Researcher: The target is a flavoprotein from Streptomyces, and the design is a 72-residue minibinder. Where do they meet?

Target sequence: MSSTAPPASASTTPAFTGRTLLLVASGAVNTVHLPYWLTWLRKQYPDVTVKVVATRSALRFTTLQALSALTSHEAILDAWPDEPRPTALHVDLVEWADSVAVYPASMHYVSRAALGLADSPSLLAVHSTDAPVVIAPSLPPRIEENPVYARHVKALEERSNVAVAPTQPAVSVTTGRKEARSSAPMWTVLAALENLRTAAGGSAEEKEERN

Starting binder: SAEPEFVLQGAQELSVLPLKYRASRDPGEIRALQDQMRAHLREKARKAGPDSGDGLLAILAALEQLFAKDNQ

Backbone model:
Amino acid sequence: MSSTAPPASASTTPAFTGRTLLLVASGAVNTVHLPYWLTWLRKQYPDVTVKVVATRSALRFTTLQALSALTSHEAILDAWPDEPRPTALHVDLVEWADSVAVYPASMHYVSRAALGLADSPSLLAVHSTDAPVVIAPSLPPRIEENPVYARHVKALEERSNVAVAPTQPAVSVTTGRKEARSSAPMWTVLAALENLRTAAGGSAEEKEERN
Amino acid sequence: SAEPEFVLQGAQELSVLPLKYRASRDPGEIRALQDQMRAHLREKARKAGPDSGDGLLAILAALEQLFAKDNQ
């Protein structure tokens, strides 16, 4: 008999027990709002450390300088460094983060992740981590009706530590019509991350009992 | 609290202006769009409570860095 999953928070300040949150910002217009959410995270969850990895396309809507200032940690470009490192960048990200959110996730990022591409450090980290991963899409009009997109969402959710957050309508300033889809608010993402973590705790308990 | 919901509304209303800004090649239109984004965020921040207002001003500050990079 299925048990009731821990409820998604009904509030805008859900329970979140992570300590180290990696945010991967990709190239969607919703990226322009990331500074608001970084400010909100700092105020509402002061014990959570946030680091940002931004795709080159995200930098059309923000700067690494702004993201670094708002998190008090260096925001980095989602690209393989030219310089040698003592450890691989994706390994460093995976070891550091107890939670990962792709926020916002462009359609391009969703497709790359769903197809298993690892052509950037953040994608390889997303594929490699056992930590909770929430992908929060920000989409142009009509993409959610596309069966290719639906297939990609299903593929991502085959992994037990990955969830795709719902989108919400976005209003066109020019036309007044709700044609675009913005990413979920950050509190929805945190609640989804916590739900994934709680489910993993049940799985870990089962493994310990077999041992 | 209504503060996060107020910010979501403002974010939705802003979402088209950054797209138009990235698509424009006309210097006059670019500057007008920069001014529209400034005015929108300043007005929303003025009406918001302290927590939401700080977040909206953080968007504006980040956009000013982007505008400076884009202008030179």

Modeller: The site is largely helical. Target V29, V32, H33, P35, Y36, W37 and F61 form a mostly nonpolar surface, bordered by basic R42, K43 and R60 and by a strand and loop running from Q168 to V173. The binder covers it with helices 1 and 3. All structures and outcomes here are computed, and none comes from a binding experiment.

Researcher: What does A58->M do in binder helix 3?

Modeller: It is expected to reduce affinity sharply. Binder A58 rests against target P35, and with methionine there is no reliable model of the complex. Plausibly, a space suited to a methyl group cannot take the longer side chain. The starting design remains the current lead.

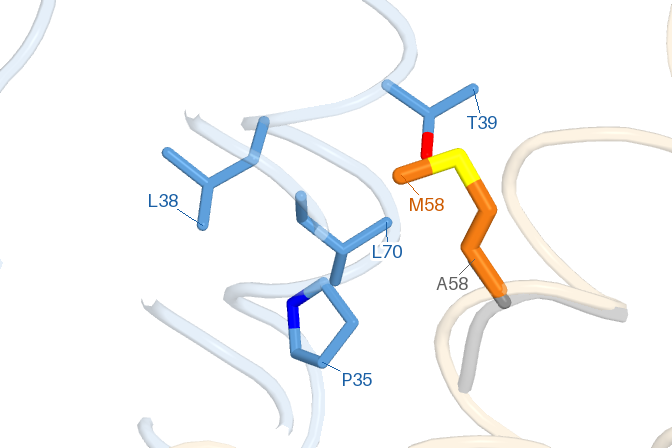
Binder A58->M is overlaid on the earlier pose near target P35, T39 and L70, with the old side chain gray, the new one orange and target residues blue. Here and below, any dashes link polar atoms that lie close in one sampled model; the text follows the consensus of the predictions, so the two can differ.

Researcher: And E13->W in helix 1, with A62->I in helix 3?

Modeller: This pair is predicted to be very harmful. Binder E13 has no consistent target partner, whereas A62 lies against target P35. The mutant cannot be placed with confidence. Branched isoleucine may crowd the proline, but its effect cannot be separated from the tryptophan's.

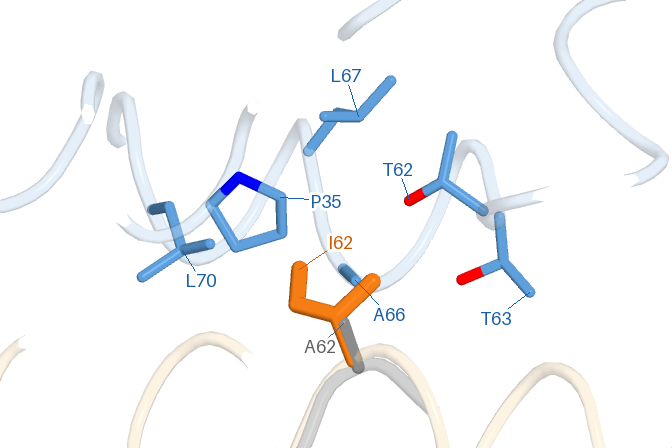
Binder A62->I is overlaid on the earlier pose beside target P35, T63 and A66.

Researcher: What about S52->M in helix 3?

Modeller: The prediction is a steep loss of affinity. Binder S52 only grazes target Y36, and methionine finds no lasting partner. The binder shifts, and its R22 no longer lies against target F61. So faint an original contact does not explain the size of the loss.

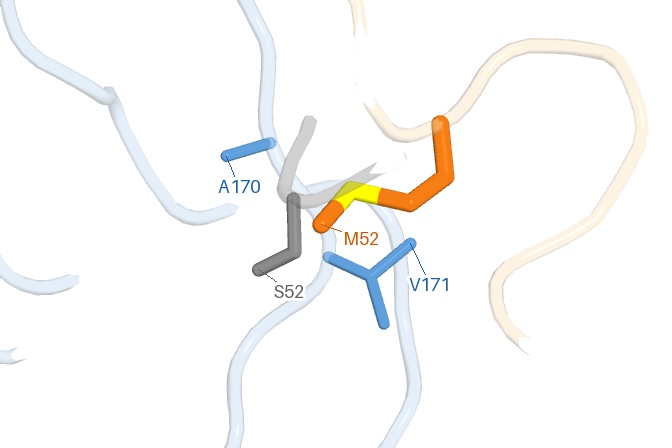
Binder S52->M is shown with target A170 and V171, with the old binder superimposed on the new pose.

Researcher: How does Q65->V fare, further along helix 3?

Modeller: A large drop in affinity is expected. Binder Q65 hydrogen-bonds to target T63 and to the backbone of target A66, against which it also rests. Valine's side chain can form neither bond, which may be why no dependable pose emerges.

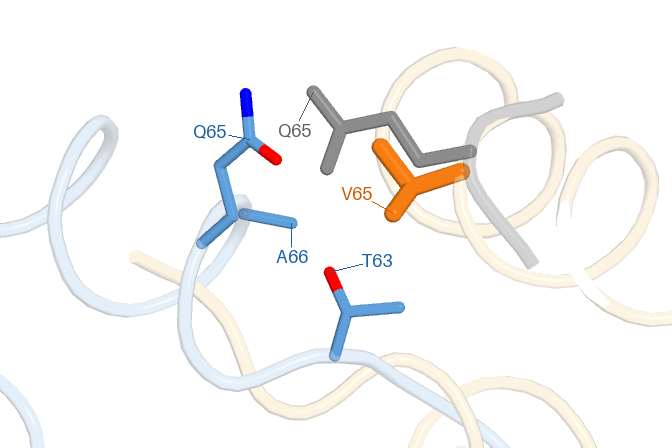
Binder Q65->V is overlaid on the earlier pose beside target T63, Q65 and A66.

Researcher: What happens with L8->F in helix 1 and I59->V in helix 3?

Modeller: Together they are expected to enhance affinity, and this mutant becomes the current lead. Binder L8 touches target W37 and P185; phenylalanine keeps P185 and trades W37 for Q168. Binder I59 sits on target H33 and Y36, while valine sits on P35 and Y36. The smaller branched residue may fit this helix more easily, though this comparison cannot apportion the gain.

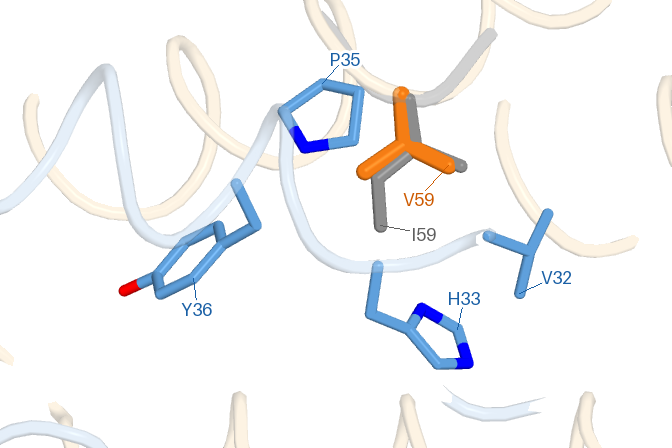
Binder I59->V is shown against target V32, H33, P35 and Y36.

Researcher: And A11->Q in helix 1, with D54->E in helix 3?

Modeller: The pair is predicted to be helpful, so both mutations join the current lead. Binder Q11 keeps alanine's packing and backbone hydrogen bond with target H33, and also touches and hydrogen-bonds to W37. Binder D54 forms a salt bridge with target K43 alone, whereas glutamate pairs with both R42 and K43 and leans on T39. Longer polar side chains seem to reach more partners, but either could account for the benefit.

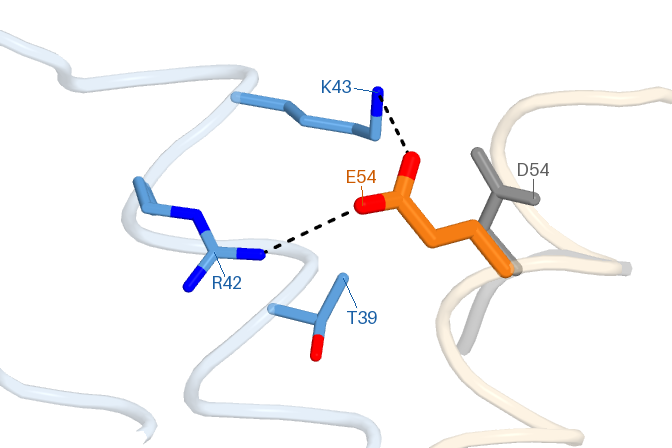
Binder D54->E is shown with target T39, R42 and K43.

Researcher: What does L63->F do in helix 3?

Modeller: It is expected to reduce affinity. Leucine and phenylalanine both touch target V32, so the ring gains no new partner. Meanwhile binder P18 loses target F61, and binder P4 loses target T12. The added bulk may disturb the fit elsewhere.

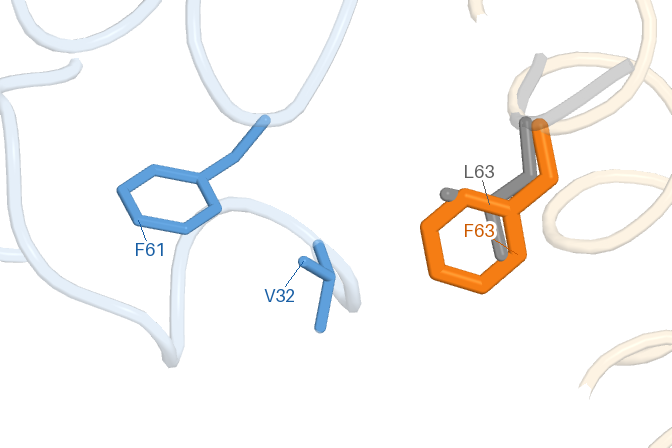
Binder L63->F is shown near target V32 and F61.

Researcher: How about Q12->H and V16->F, both in helix 1?

Modeller: That mutant is predicted to bind far more weakly. In the current lead, binder Q12 hydrogen-bonds to target S182, but histidine has no stable contact. Binder V16 touches target V171, and phenylalanine extends to V173 and G176 as well. The binder moves, however, taking its P4 off target T12 and W187 and its V7 off target Y36. The wider loop contact may come at the expense of the start of helix 1.

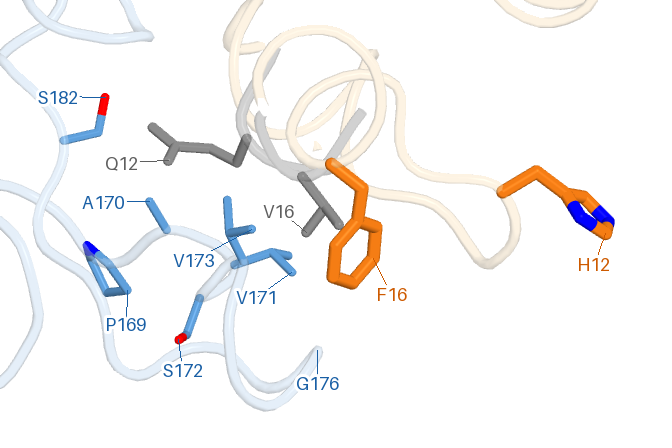
Binder V16->F and Q12->H are shown with target V171, V173, G176 and S182.

Researcher: What of P4->I in helix 1, with E54->W in helix 3?

Modeller: These are predicted to be severely harmful. Binder P4 nestles against target T12 and W187, and binder E54 pairs with target R42 and K43. The mutant has no trustworthy placement. Tryptophan cannot make those salt bridges, a likely cost, although replacing the proline may matter too.

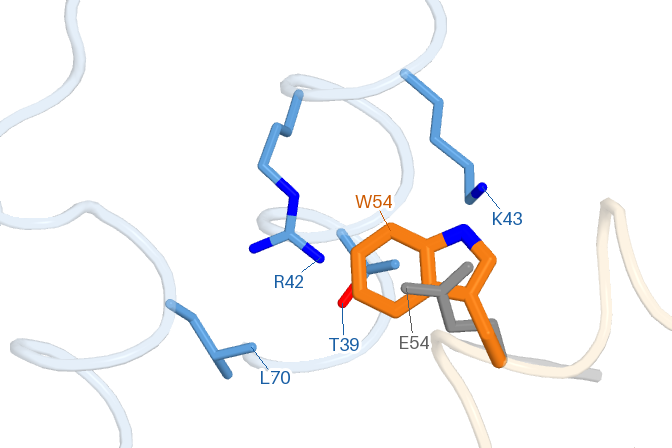
Binder E54->W is overlaid on the earlier pose near target T39, R42 and K43.

Researcher: And F8->H in helix 1, with G55->I in helix 3?

Modeller: Predicted affinity falls a long way. Binder F8 lies among target Q168, A184, P185 and W187, while the more polar histidine merely brushes Q168. Binder G55 hardly meets the target; isoleucine presses on target Y36, T39 and K43, but binder S52 loses its hydrogen bond to Y36, and binder P18 leaves target V29 and F61. Isoleucine may wedge the helices apart, histidine may pack poorly, or both.

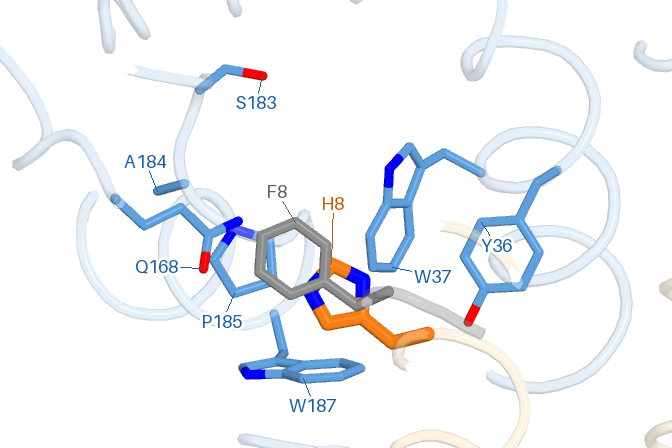
Binder F8->H is shown among target Q168, A184, P185 and W187.

Researcher: What comes of R22->Y in helix 1, with G55->S?

Modeller: This combination is expected to reduce affinity greatly. Binder R22 lies along target R60 and F61 and hydrogen-bonds to the R60 backbone, despite their like charges. Tyrosine gives up that bond and touches target V32 and F61, while binder S55 just grazes target T39. The pose changes, and binder P4, V7 and F8 each lose contact with a partner. The backbone bond may help anchor helix 1, but neither mutation is tested alone.

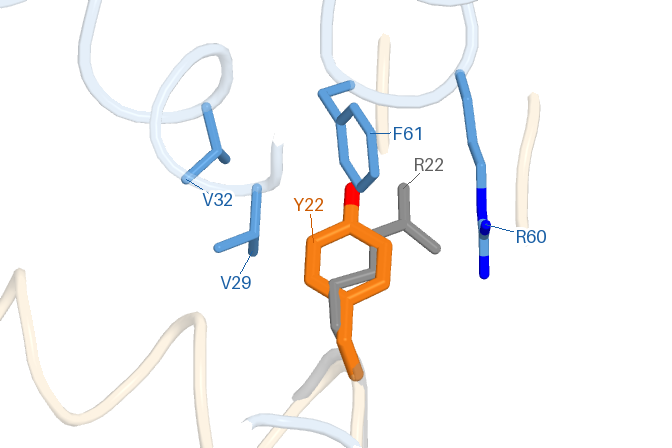
Binder R22->Y is shown near target V32, R60 and F61, with the old binder superimposed on the new pose.

Researcher: What if V59->I restores the starting residue there?

Modeller: The reversal is predicted to be harmful. In the current lead, binder V59 spans target V32, H33, P35 and Y36, while isoleucine keeps only H33 and Y36. Binder Q11 also loses its hydrogen bond to target W37. This single mutation shows that valine is favored in this background, probably because an extra carbon hinders close seating.

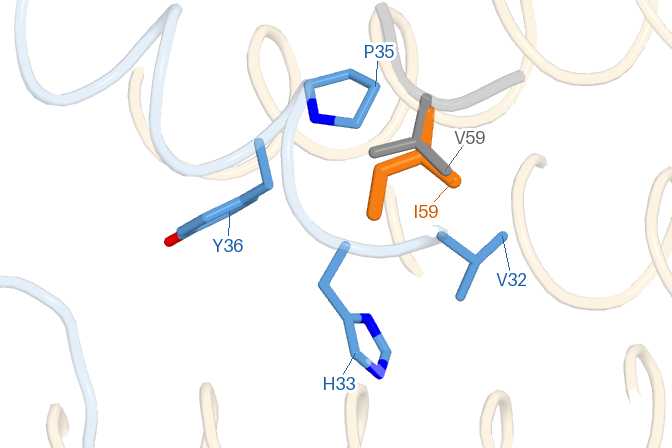
Binder V59->I is shown against target V32, H33, P35 and Y36.

Researcher: How does P18->M fare in helix 1?

Modeller: It is expected to enhance affinity and is carried into the current lead. Binder P18 touches target V29, V32 and F61, and methionine retains V29 and F61. The gains are nearby: binder L14 reaches target V32, and binder S15 meets target V29 and hydrogen-bonds to H33. Some contacts go, including the bond from binder Q11 to target W37. Proline disrupts helical hydrogen bonding, so replacing it may let this stretch settle better.

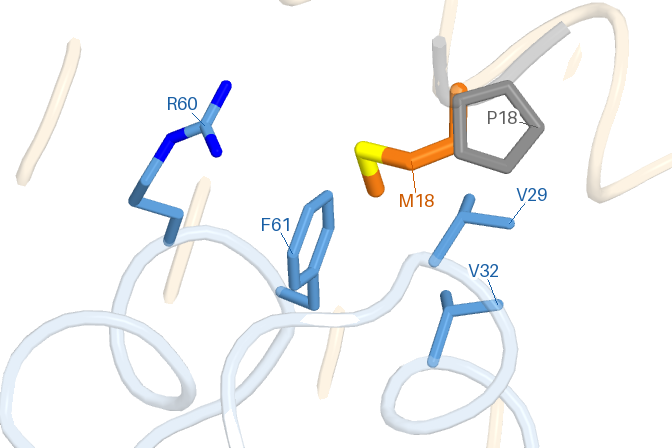
Binder P18->M is shown with target V29, V32 and F61.

Researcher: And M18->K together with A58->F?

Modeller: A heavy loss of affinity is predicted. Binder M18 covers target V29 and F61, and binder A58 now touches target P35 and L70. No convincing complex emerges for the mutant. Lysine brings charge to a nonpolar patch, and phenylalanine adds bulk where methionine is already disfavored, so either could be responsible.

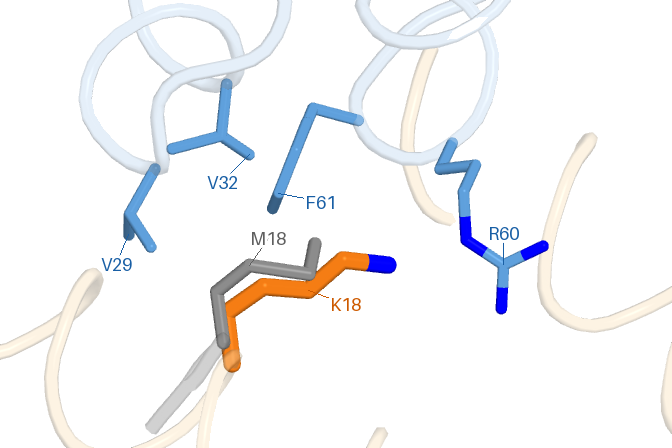
Binder M18->K is shown near target V29, V32, R60 and F61.

Researcher: What about F8->I in helix 1, with L66->K in helix 3?

Modeller: They are predicted to be harmless, with no clear gain, so the current lead stays. Binder F8 now touches only target Q168, whereas isoleucine meets W37, P185 and W187. Binder L66 rests on target R60, F61 and T63; lysine lies along F61, T62 and T63 and hydrogen-bonds to the L59 backbone. Its hydrocarbon stem may stand in for leucine, though the two mutations could also offset each other.

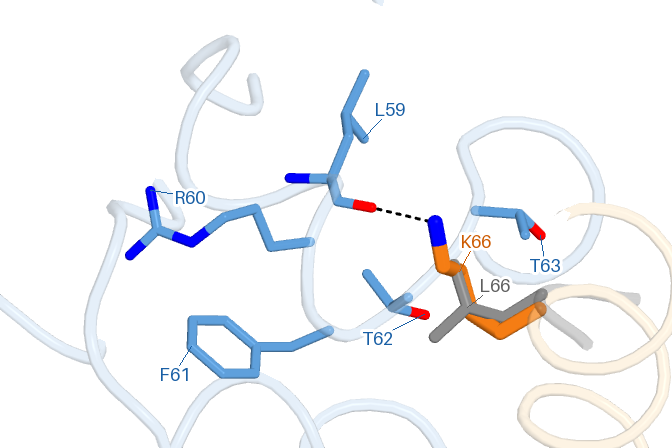
Binder L66->K is shown beside target L59, F61, T62 and T63.

Researcher: And F8->P with L66->M, at the same positions?

Modeller: Affinity is expected to decline. Binder P8 contacts target H33, Y36 and W37 instead of Q168, while binder P4 loses target W187 and binder V7 loses target Y36. Binder M66 keeps only target F61 from leucine's partners. A distorted helix 1 and thinner packing on helix 3 are both plausible causes.

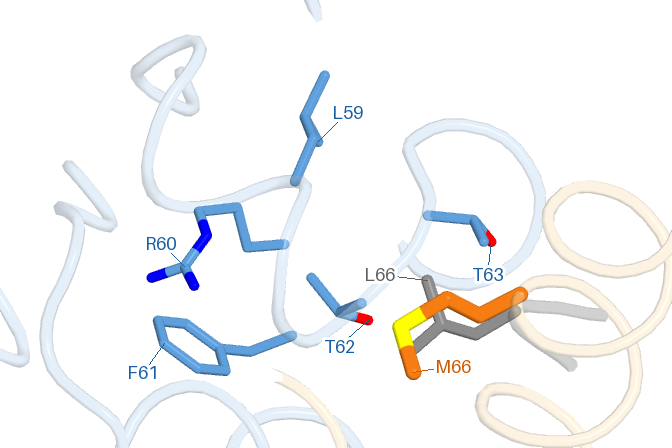
Binder L66->M is shown beside target R60, F61 and T63.

Researcher: What does L63->V do in helix 3?

Modeller: Predicted affinity is essentially unchanged, and the current lead keeps leucine. Binder L63 rests on target V32, which the shorter valine scarcely reaches, while binder E54 gains packing against target K43. Taken with the phenylalanine mutant, this suggests that the position tolerates shrinking better than growing.

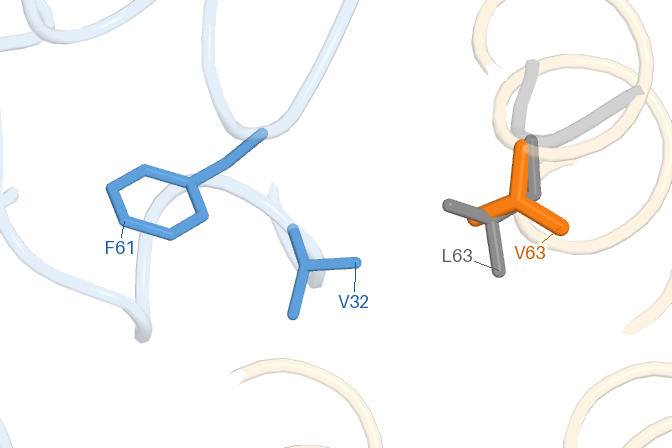
Binder L63->V is shown near target V32 and F61.

Researcher: How do L56->V and A62->K fare, both in helix 3?

Modeller: They are predicted to be highly harmful. Binder L56 leans on target Y36 and binder A62 on target P35, and the mutant's position is too uncertain to assign contacts. Lysine may be too large beside the proline, as isoleucine may be, but each comes with a second mutation.

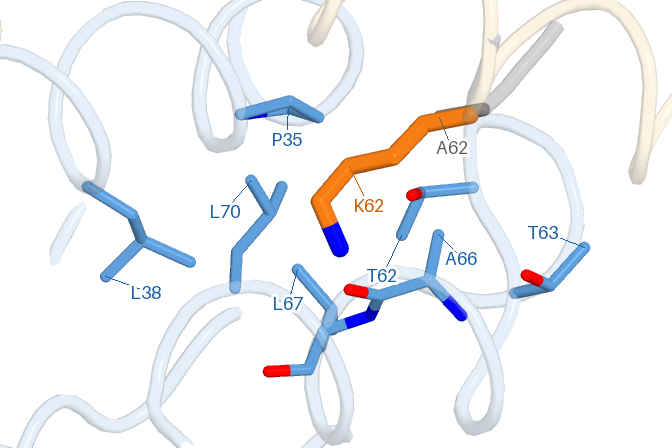
Binder A62->K is overlaid on the earlier pose near target P35, T63, A66 and L70.

Researcher: Which design comes out best overall?

Modeller: The one carrying L8->F, A11->Q, P18->M, D54->E and I59->V. It is predicted to bind far better than the start, and its interface is modelled with confidence.

Final binder: SAEPEFVFQGQQELSVLMLKYRASRDPGEIRALQDQMRAHLREKARKAGPDSGEGLLAVLAALEQLFAKDNQ

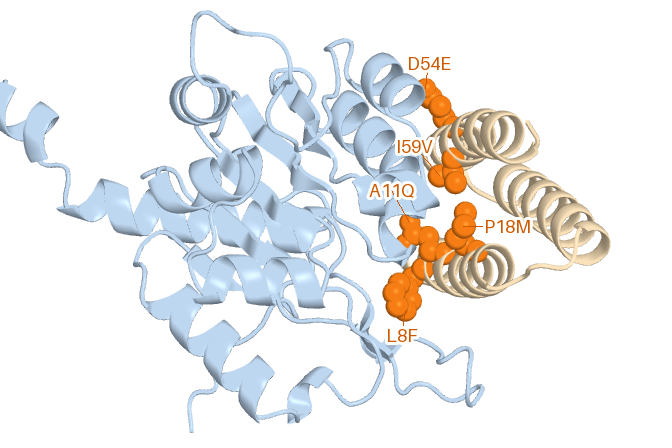
The whole final complex is shown with the target pale blue, the binder pale orange and the side chains that differ from the start as orange spheres.

Researcher: So what does this target want from a binder?

Modeller: The predictions favor two helices seated closely on the nonpolar surface, with polar contacts around it. On binder helix 1, that means nonpolar L14, M18 and L19 over target V29, V32 and F61, and a hydrophobic residue such as phenylalanine at position 8. Binder Q11 and S15 hydrogen-bond to target H33, while binder Q12 and R22 bond to the target backbone.

On binder helix 3, they favor small side chains facing target P35 and Y36: glycine at 55, alanine at 58 and 62, and valine at 59. Acidic binder D51 and E54 complement the basic edge at target R42 and K43, and binder Q65 supplies hydrogen bonds to target T63 and A66. Binder position 63 accepts leucine or valine, and 66 appears to accept leucine or lysine.

The clearest things to avoid in the binder are added bulk at 58, 59 or 63, methionine at 52, valine at 65, and proline in place of methionine at 18. Paired mutations also caution, less firmly, against enlarging 55 or 62, putting charge at 18 or proline at 8, and giving up the polar contacts of Q12, R22 or E54.